The target is a PH (Pleckstrin Homology) domain-containing protein from Gammaproteobacteria.

Target sequence: MAPSSEIKFSVRYGLGEYLGIVKEHAFDTADALRELRGFKRKLSLFFLQSFATVMFLYKSARVGQCDFTINSESVTRQSKSATGSVSWSKVKIIHSYNLGYLIELESGAMPIPYRVLSDIQRDHFLKSSQEI

Starting minibinder sequence: SSEEVRREFRAVRRALERLIEAVEELHEAAVESGASEDLIEFLTALVAALKTVLHPFKYSPEEEEEEEEQ

Predicted starting complex, target first:
């Protein structure tokens, strides 16, 4: 079967899934955080989660729902105020975390929770990102 | 307007970056003053973690459109 080369979905980020993805990314990337133990680790996580919560609340209020269009050439994200498109050639890495993907760019990153993807859409997303 | 929104996101991003820089300065001051090992380890980890979580916030459709014009 020739699957659709384009998938579309919408994300209104939930706090829990946003924090889950960002926390896992922090542990994946920050050796100093990963090596902390005991109370210091708990305290660091508290500040990290507080910081991320403030960022989430601000971003959620300003951006709102994001509409994604993904095909073999690019990832397009549209919000109420703007539309941005990123070629797959500009994507540095796609992290597969417990609650979602994180599309990492040089200038930033875009989380995509698994919650908004059907099994079929998830498969198409992976194939599109691996287009060779 | 789109320009006002882009300006606002840049301003918020810069404010968050300055906050991280302030924590970095606190970390440096703690090292220079010989603060406890626990405080220094905590600040080292906190700076690294905050930088990592800022990265997803930095992506904005408003910023990306402006960047493409360059």
């Amino acid at each position: 079967m020739a699957p659709s080369s384009e998938i579309k979905f919408s994300v209104r980020y939930g706090l829990g899934e946003y924090l889950g993805i960002v926390k896992e990314h922090a542990f994946d990337t920050a050796d100093a955080l990963r090596e902390l133990r005991g109370f210091k680790r708990k305290l660091s996580l508290f500040f990290l989660q507080s910081f991320a919560t403030v960022m989430f609340l601000y971003k959620s209020a300003r951006v709102g729902q994001c509409d994604f269009t993904i095909n073999s050439e690019s990832v397009t994200r549209q919000s109420k105020s703007a539309t941005g498109s990123v070629s797959w050639s500009k994507v540095k890495i796609i992290h597969s975390y417990n609650l979602g993907y994180l599309i990492e760019l040089e200038s930033g990153a875009m989380p995509i929770p698994y919650r908004v993807l059907s099994d079929i859409q998830r498969d198409h997303f992976l194939k599109s990102s691996q287009e060779i | 307007s789109s320009e006002e929104v882009r300006r606002e996101f840049r301003a918020v991003r810069r404010a968050l970056e300055r906050l991280i820089e302030a924590v970095e300065e606190l970390h440096e001051a703690a090292v220079e003053s010989g603060a406890s090992e626990d405080l220094i380890e905590f600040l080292t980890a906190l700076v690294a973690a905050l930088k990592t979580v800022l990265h997803p916030f930095k992506y904005s459709p408003e910023e990306e459109e402006e960047e493409e014009e360059q």

All structures and binding changes described here are computed predictions, not laboratory measurements.

## Design 1: D38L

According to the prediction, the D38L variant binds the target worse than the starting sequence, our initial working design. Asp38, in the binder's second helix, lies against target Lys40 and forms a salt bridge with it. Leucine cannot pair with that positive charge, which probably explains the decline. The variant has no reliable placement on the target, so Asp38 stays.

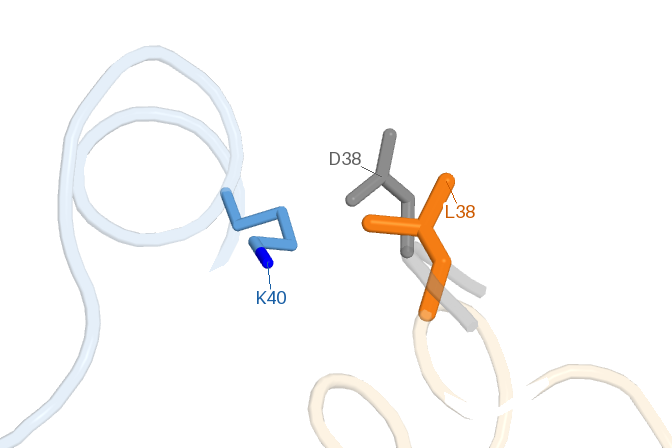
D38L near target Lys40, with the old side chain gray, the new one orange and target residues blue, as in all the close-ups. These views use one predicted model apiece and draw its polar contacts as dashes; the text counts only contacts that most of the models share.

## Design 2: E62Q

If the binder undergoes E62Q, its complex is expected to form about as readily as the working design's. Glu62, in the third helix, hydrogen-bonds to target Ser81 and rests against Ala82. Neutral glutamine makes no lasting contact, which suggests that these interactions contribute little. The replacement is not kept.

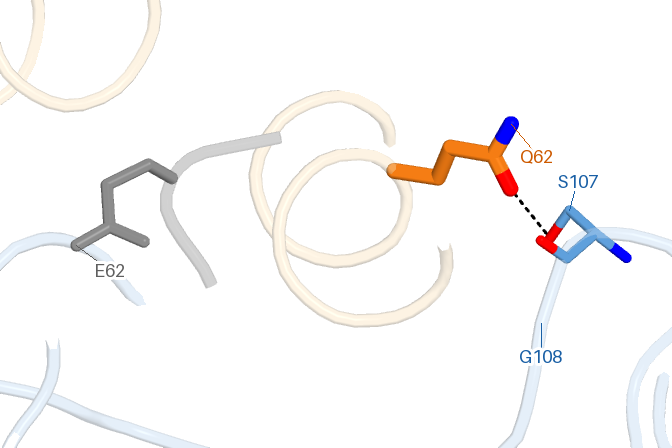
E62Q with target Ser107 and Gly108, the old binder laid onto the new pose.

## Design 3: E41A, A45Q, E65L

For E41A, A45Q and E65L together, predicted affinity falls far below that of the working design. In the binder's second helix, Glu41 forms another salt bridge to target Lys40, and Ala45 nestles against target Ala32, Leu33 and Leu36. Binder Glu65 has no steady partner. Losing a charge pair and pushing a longer, polar side chain into a hydrophobic patch could each hurt, but their effects cannot be separated here. The pose becomes uncertain, and all three are dropped.

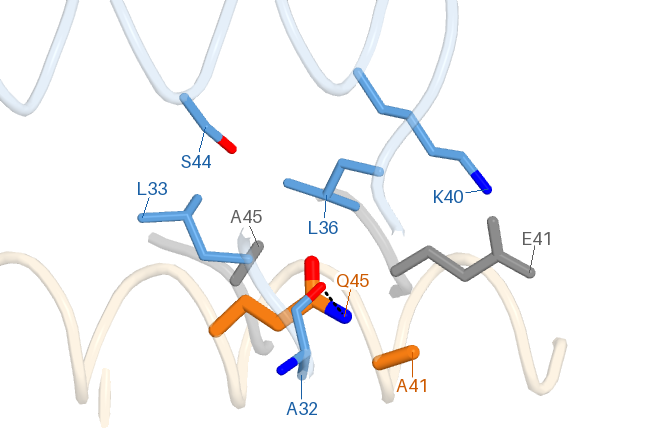
A45Q and E41A with target Ala32, Leu33, Leu36, Lys40 and Ser44.

## Design 4: L50V

With L50V, the binder is predicted to hold the target about as strongly as the working design does. Leu50, in the second helix, touches target Phe51, and the smaller valine still reaches that ring. Elsewhere, binder Phe9 meets target Ala61, binder Thr52 hydrogen-bonds to target Thr29, and binder Leu54 takes over from Val53 against target Met55. A shorter hydrophobic side chain seems sufficient but offers no advantage, so Leu50 stays.

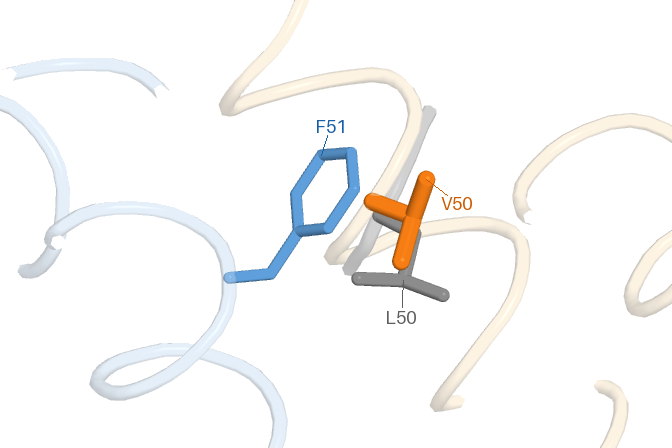
L50V beside target Phe51.

## Design 5: A45Y, F57D, Y59R

The prediction has the A45Y, F57D, Y59R variant binding far worse than the working design. Binder Phe57 lies against target Met55 and Lys59. Binder Tyr59, in the loop after the second helix, makes a backbone hydrogen bond to target Lys59 and contacts Arg77, Val86, Leu105, Gly108 and Met110. Both aromatic side chains give way to charged ones, while a large ring replaces Ala45 beside target Leu33 and Leu36. Any of these could disrupt the fit. No dependable pose emerges, and none is kept.

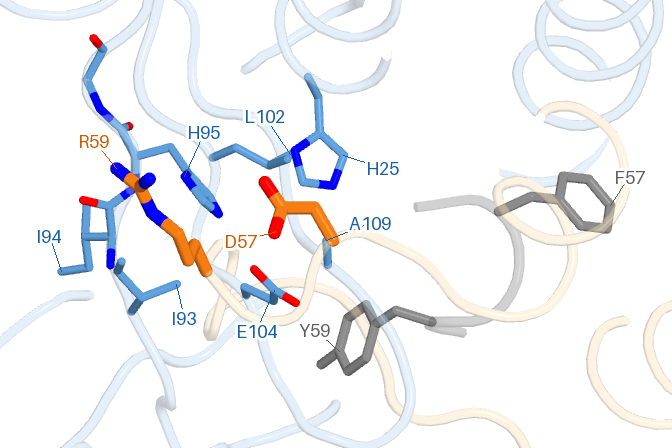
Y59R and F57D with target residues including His25, Leu102, Glu104 and Ala109, the variant laid onto the earlier design's pose.

## Design 6: A49L

After A49L, the complex is expected to form less readily than with the working design. Ala49 sits in the binder's second helix, directly against target Leu48. Leucine is also hydrophobic, yet the variant cannot be placed with confidence. The likely problem is volume, since where helices approach closely, a larger side chain can hold them apart. Ala49 stays.

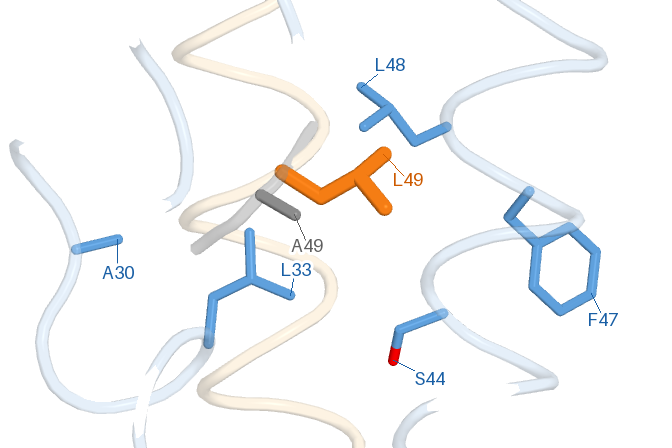
A49L among target Ala30, Leu33, Ser44, Phe47 and Leu48.

## Design 7: A45I

Predicted affinity for A45I shows a large decline from the working design. Position 45 now changes alone, and alanine's fit against target Ala32, Leu33 and Leu36 gives way to an uncertain pose. Isoleucine matches the hydrophobic character of this patch, but it is bulkier and branches close to the backbone. Crowding would explain this result and may also contribute to the declines with glutamine and tyrosine here. Alanine is retained.

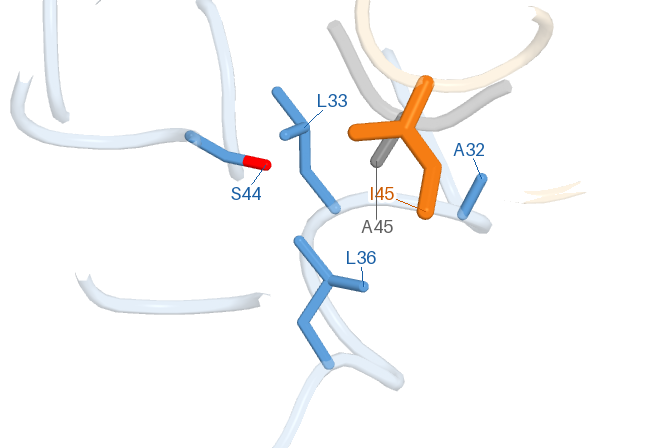
A45I with target Ala32, Leu33, Leu36 and Ser44.

## Design 8: T52Y

If the binder carries T52Y, it is predicted to bind less strongly than the working design. Thr52, in the second helix, rests against His25 and Ala26 on a target helix. Tyrosine needs much more room than threonine, and this spot may not provide it. The variant's placement is unreliable, so no specific clash can be identified. Thr52 stays.

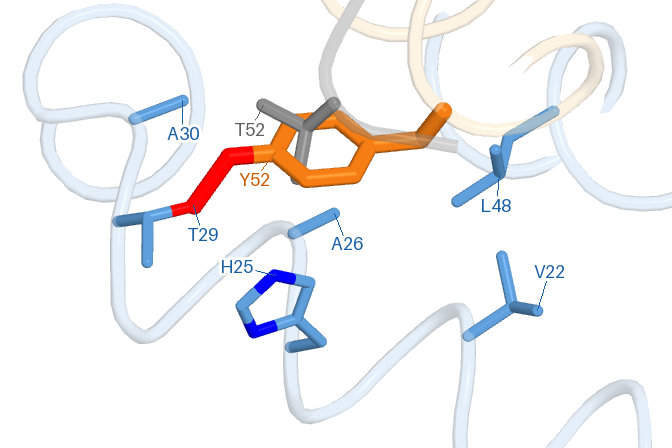
T52Y with target Val22, His25, Ala26, Thr29, Ala30 and Leu48.

## Design 9: L19Q

According to the prediction, the L19Q variant binds worse than the working design. Leu19 reaches from the binder's first helix to target Phe51, joining binder Leu16, Ile20, Leu50 and Val53 around that ring. Glutamine brings a polar amide into this hydrophobic cluster, where it probably finds few hydrogen-bond partners. The pose is no longer well defined, and leucine is retained.

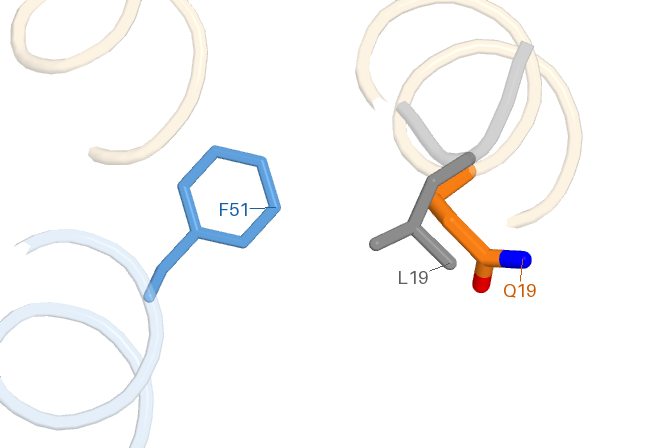
L19Q beside target Phe51.

## Design 10: D38E, P61E, E65S

If the binder undergoes D38E, P61E and E65S, its complex is expected to form far less readily than the working design's. Glutamate preserves the charge of binder Asp38 but lengthens its reach, which may disturb the pairing with target Lys40. Binder Pro61 only grazes target Arg77, Ala82 and Gly84, although replacing a proline also frees the backbone. Binder Glu65 has no lasting contact to lose. With no trustworthy pose, the contacts do not reveal which change matters, and all are dropped.

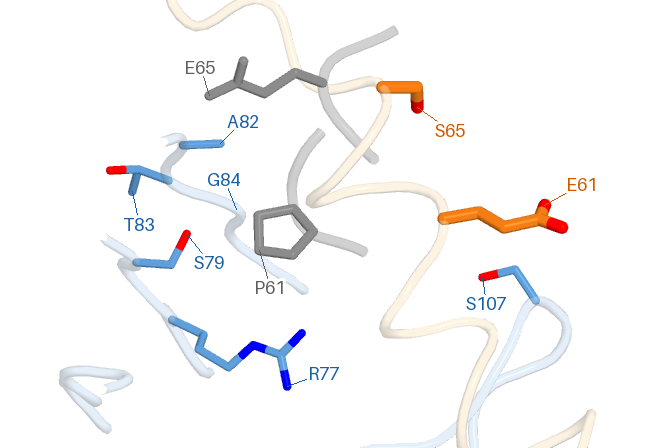
P61E and E65S with target Arg77, Ser79, Ala82, Thr83, Gly84 and Ser107, the variant laid onto the earlier design's pose.

## Design 11: E41D

For E41D, computed affinity declines from that of the working design. Aspartate keeps the negative charge that binder Glu41 offers to target Lys40, but it is one methylene shorter, and the binder's position becomes uncertain. The salt bridge may need reach as well as charge. Aspartate is also less favorable in a helix, which could add to the cost. Glu41 stays.

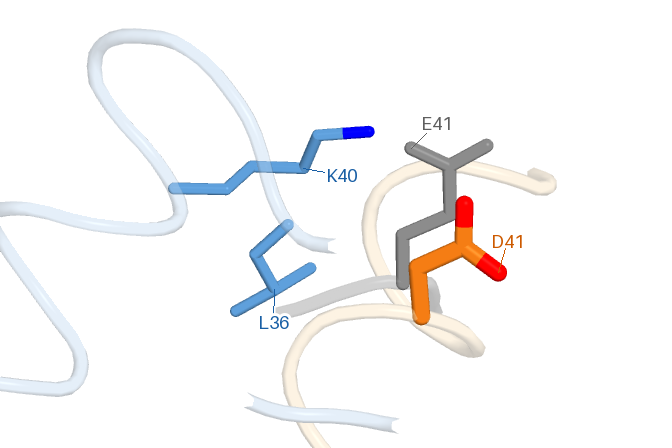
E41D near target Leu36 and Lys40.

## Design 12: E8Q, L46Y, K58Y

With E8Q, L46Y and K58Y, the binder is predicted to bind far less strongly than the working design. Glu8, in the first helix, hydrogen-bonds to target Tyr58 and forms a salt bridge with target Arg62. Glutamine can still make hydrogen bonds but lacks the charge. In the second helix, Leu46 lies against target Phe47, where tyrosine might be too bulky, and Lys58 only brushes target Ser107. The variant has no reliable pose and no single cause can be assigned, so none is kept.

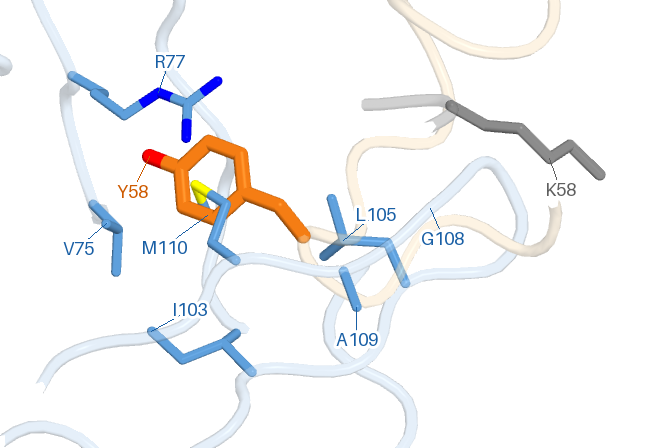
K58Y with target residues including Arg77, Leu105, Gly108, Ala109 and Met110, the variant laid onto the earlier design's pose.

## Design 13: F42Y, L50W, E65D

The prediction has the F42Y, L50W, E65D variant binding worse than the working design. Binder Phe42 rests on target Leu43, Ser44 and Phe47, and tyrosine adds just a hydroxyl. Tryptophan at binder position 50 adds much more bulk beside target Phe51, while E65D shortens a side chain with no steady partner. Crowding by tryptophan is plausible, but it is not tested alone and the pose is uncertain. The working design is unchanged.

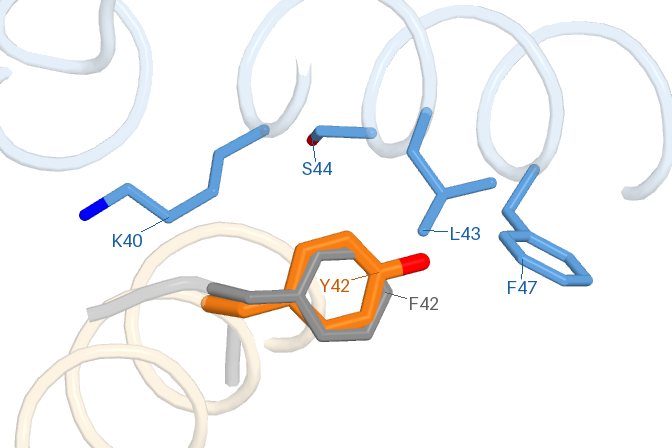
F42Y with target Lys40, Leu43, Ser44 and Phe47.

## Design 14: E65F

After E65F, the complex is expected to form about as readily as with the working design. Where glutamate in the binder's third helix has no steady partner, phenylalanine reaches target Gly84 and Val86. Meanwhile, binder Ile20 loses touch with target Phe51. The new contact may be too peripheral to matter, or may be offset by that loss. Added contact need not improve a design, and Glu65 stays.

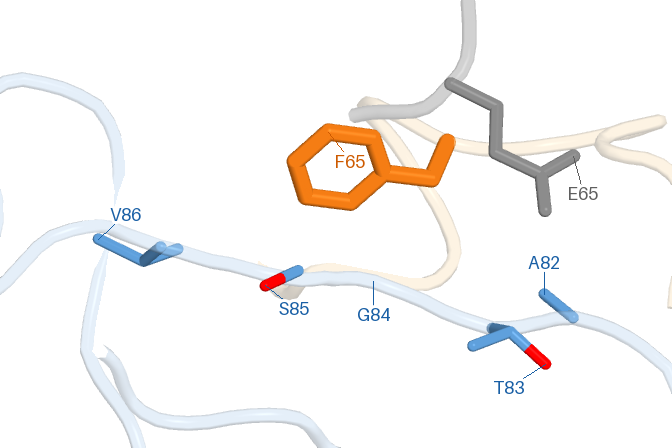
E65F alongside target Ala82, Thr83, Gly84, Ser85 and Val86.

## Design 15: A45L

Predicted affinity for A45L falls far below that of the working design. Leucine favors helices and branches farther from the backbone than isoleucine, yet it too leaves the binder without a dependable pose. Every larger residue tried at position 45, alone or in combination, accompanies a large decline. The simplest inference is that target Ala32, Leu33 and Leu36 leave room for little more than a methyl group. Ala45 stays.

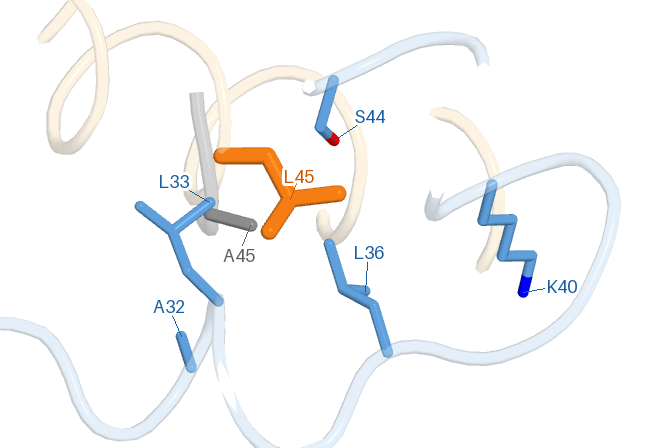
A45L with target Ala32, Leu33, Leu36, Lys40 and Ser44.

## Design 16: Y59W

If the binder carries Y59W, it is predicted to bind more strongly than the working design. Tyrosine at this loop position contacts target Arg77, Val86, Leu105, Gly108 and Met110, and its backbone hydrogen-bonds to target Lys59. Tryptophan settles differently, against target Tyr13, Tyr18, Lys59, Val63, Cys66 and Pro111. Its broader ring system probably covers this largely hydrophobic surface well.

The effects spread. Binder Val12 gains contact with target Met55, binder Glu62 hydrogen-bonds to target Ser79, and binder Glu63 forms a salt bridge with target Lys59. Binder Ile20 leaves target Phe51, and binder Pro56 loses its backbone hydrogen bond to target Lys59 and most of its contact with Ala109. The Y59W variant becomes the working design.

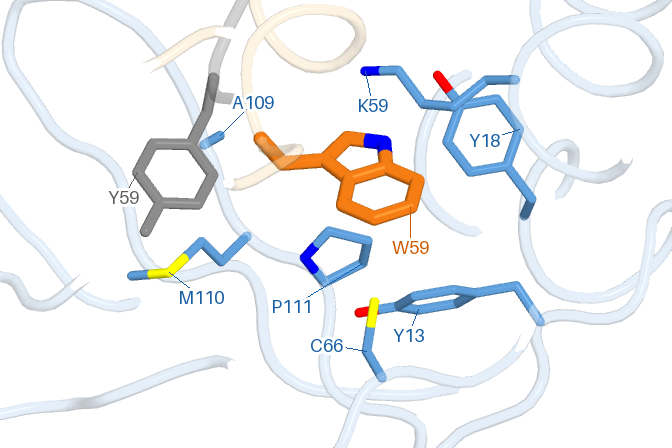
Y59W among target Tyr13, Tyr18, Lys59, Cys66, Ala109, Met110 and Pro111.

## Design 17: T52L, F57Y, P61L

According to the prediction, adding T52L, F57Y and P61L makes binding far worse than in the new working design. There, binder Thr52 touches target Ala26, the backbone of binder Phe57 hydrogen-bonds to target Lys59, and binder Pro61 lies against target Ser79, Ala82 and Thr83. Each replacement adds bulk, and P61L also removes a backbone constraint. Crowding at position 52 would agree with the T52Y result, but the poorly defined pose leaves the cause open. None is carried forward.

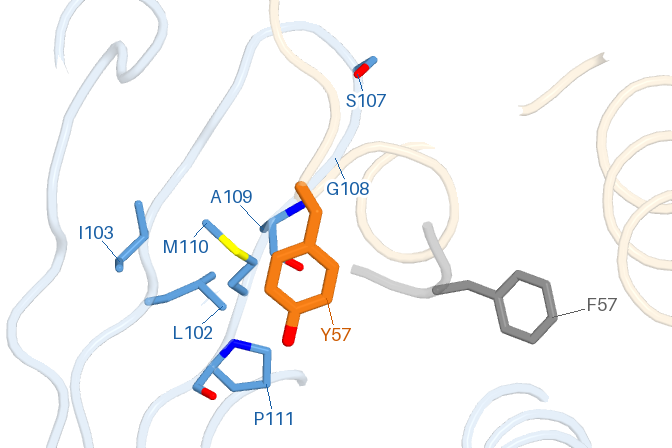
F57Y with target residues including Leu102, Ser107, Gly108, Ala109 and Pro111, the variant laid onto the earlier design's pose.

## Design 18: S2P, T44S, P56F

If the binder undergoes S2P, T44S and P56F, its complex is expected to form far more readily than the working design's. At the start of the first helix, Ser2 touches target Ser81, whereas proline only skims Lys80 and Ser81. Threonine and serine at binder position 44 both graze target Ala32.

The largest change in contacts is at position 56, late in the second helix. Proline hardly reaches target His25 and Ala109, while phenylalanine sits among target Tyr18, Ile21, Val22, His25, Leu102 and Pro111. Filling this mostly hydrophobic pocket is a plausible source of the gain, though no variant isolates it.

The pose also shifts. Binder Ala48, Phe57 and Trp59 gain contact with target Leu33, Tyr58 and Arg77, respectively. Binder Leu16, Phe42 and Trp59 lose contact with target Phe51, Ser44 and Tyr13, respectively. All three replacements join Y59W in the working design.

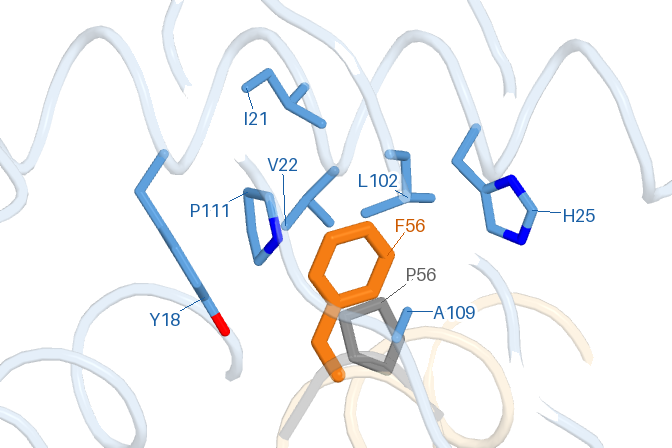
P56F among target Tyr18, Ile21, Val22, His25, Leu102, Ala109 and Pro111.

## Design 19: F42Y, L50M, E62L

For F42Y, L50M and E62L together, predicted affinity is about level with the working design. Binder Tyr42 keeps phenylalanine's contact with target Leu43 but trades Phe47 for Ser44. Flexible Met50 retains leucine's contact with target Phe51 and also reaches Phe47. Binder Leu62 rests on target Ala82, whereas glutamate only brushes Thr83 and Gly84. Elsewhere, binder Ala49 meets target Phe47, and binder Leu16 takes over from Leu19 against target Phe51. The contacts appear to be redistributed without net benefit, so these replacements are not kept.

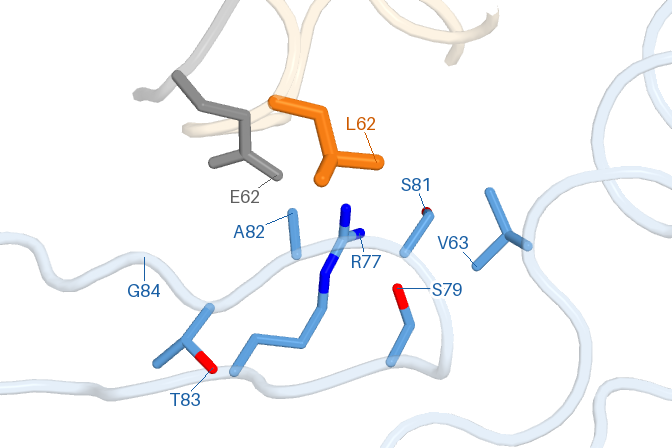
E62L with target residues including Arg77, Ser79, Ser81, Ala82, Thr83 and Gly84.

## What the predictions favor

The best design overall is Design 18, which carries S2P, T44S, P56F and Y59W. It is predicted to bind far better than the starting sequence, and its interface is modelled with confidence.

Final sequence: SPEEVRREFRAVRRALERLIEAVEELHEAAVESGASEDLIEFLSALVAALKTVLHFFKWSPEEEEEEEEQ

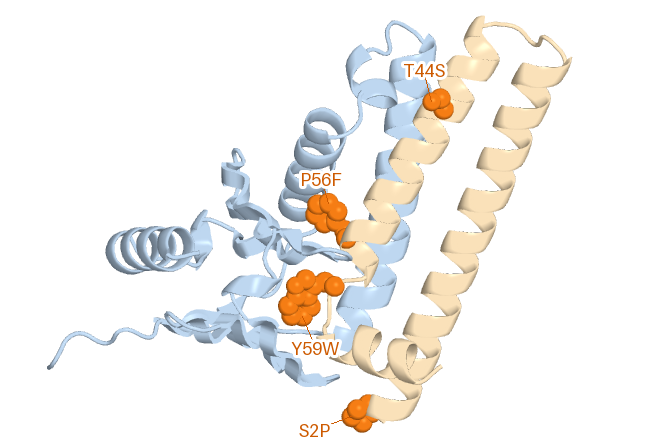
The whole final complex, with the target pale blue, the binder pale orange and the side chains that differ from the start shown as orange spheres.

The predictions favor large aromatic side chains where the binder's second helix ends. Phe56 fills the pocket around target Tyr18, Val22 and Leu102, and Phe57 lies against target Met55, Tyr58 and Lys59. Trp59 finishes against target Arg77, Ala109 and Met110, with a backbone hydrogen bond to Lys59. Only the tryptophan's benefit is shown by a single replacement.

Earlier in that helix, they favor small side chains: alanine at 45 against target Leu33 and Leu36, alanine at 49 against target Leu48, and threonine at 52 against target Ala26. Target Phe47 and Phe51 are covered by the hydrophobic binder residues Leu19, Phe42, Leu46, Leu50 and Val53. Position 50 tolerates valine and, in combination, methionine.

Acidic residues complete the modelled interface. Binder Asp38 and Glu41 pair with target Lys40, and binder Glu8 pairs with target Arg62, although Glu8 is never tested alone. Third-helix positions 62 and 65 appear to matter little.

The changes to avoid, on these predictions, are added bulk at binder positions 49, 52 and especially 45, a polar residue at 19, loss of the charge at 38, and a shorter acid at 41.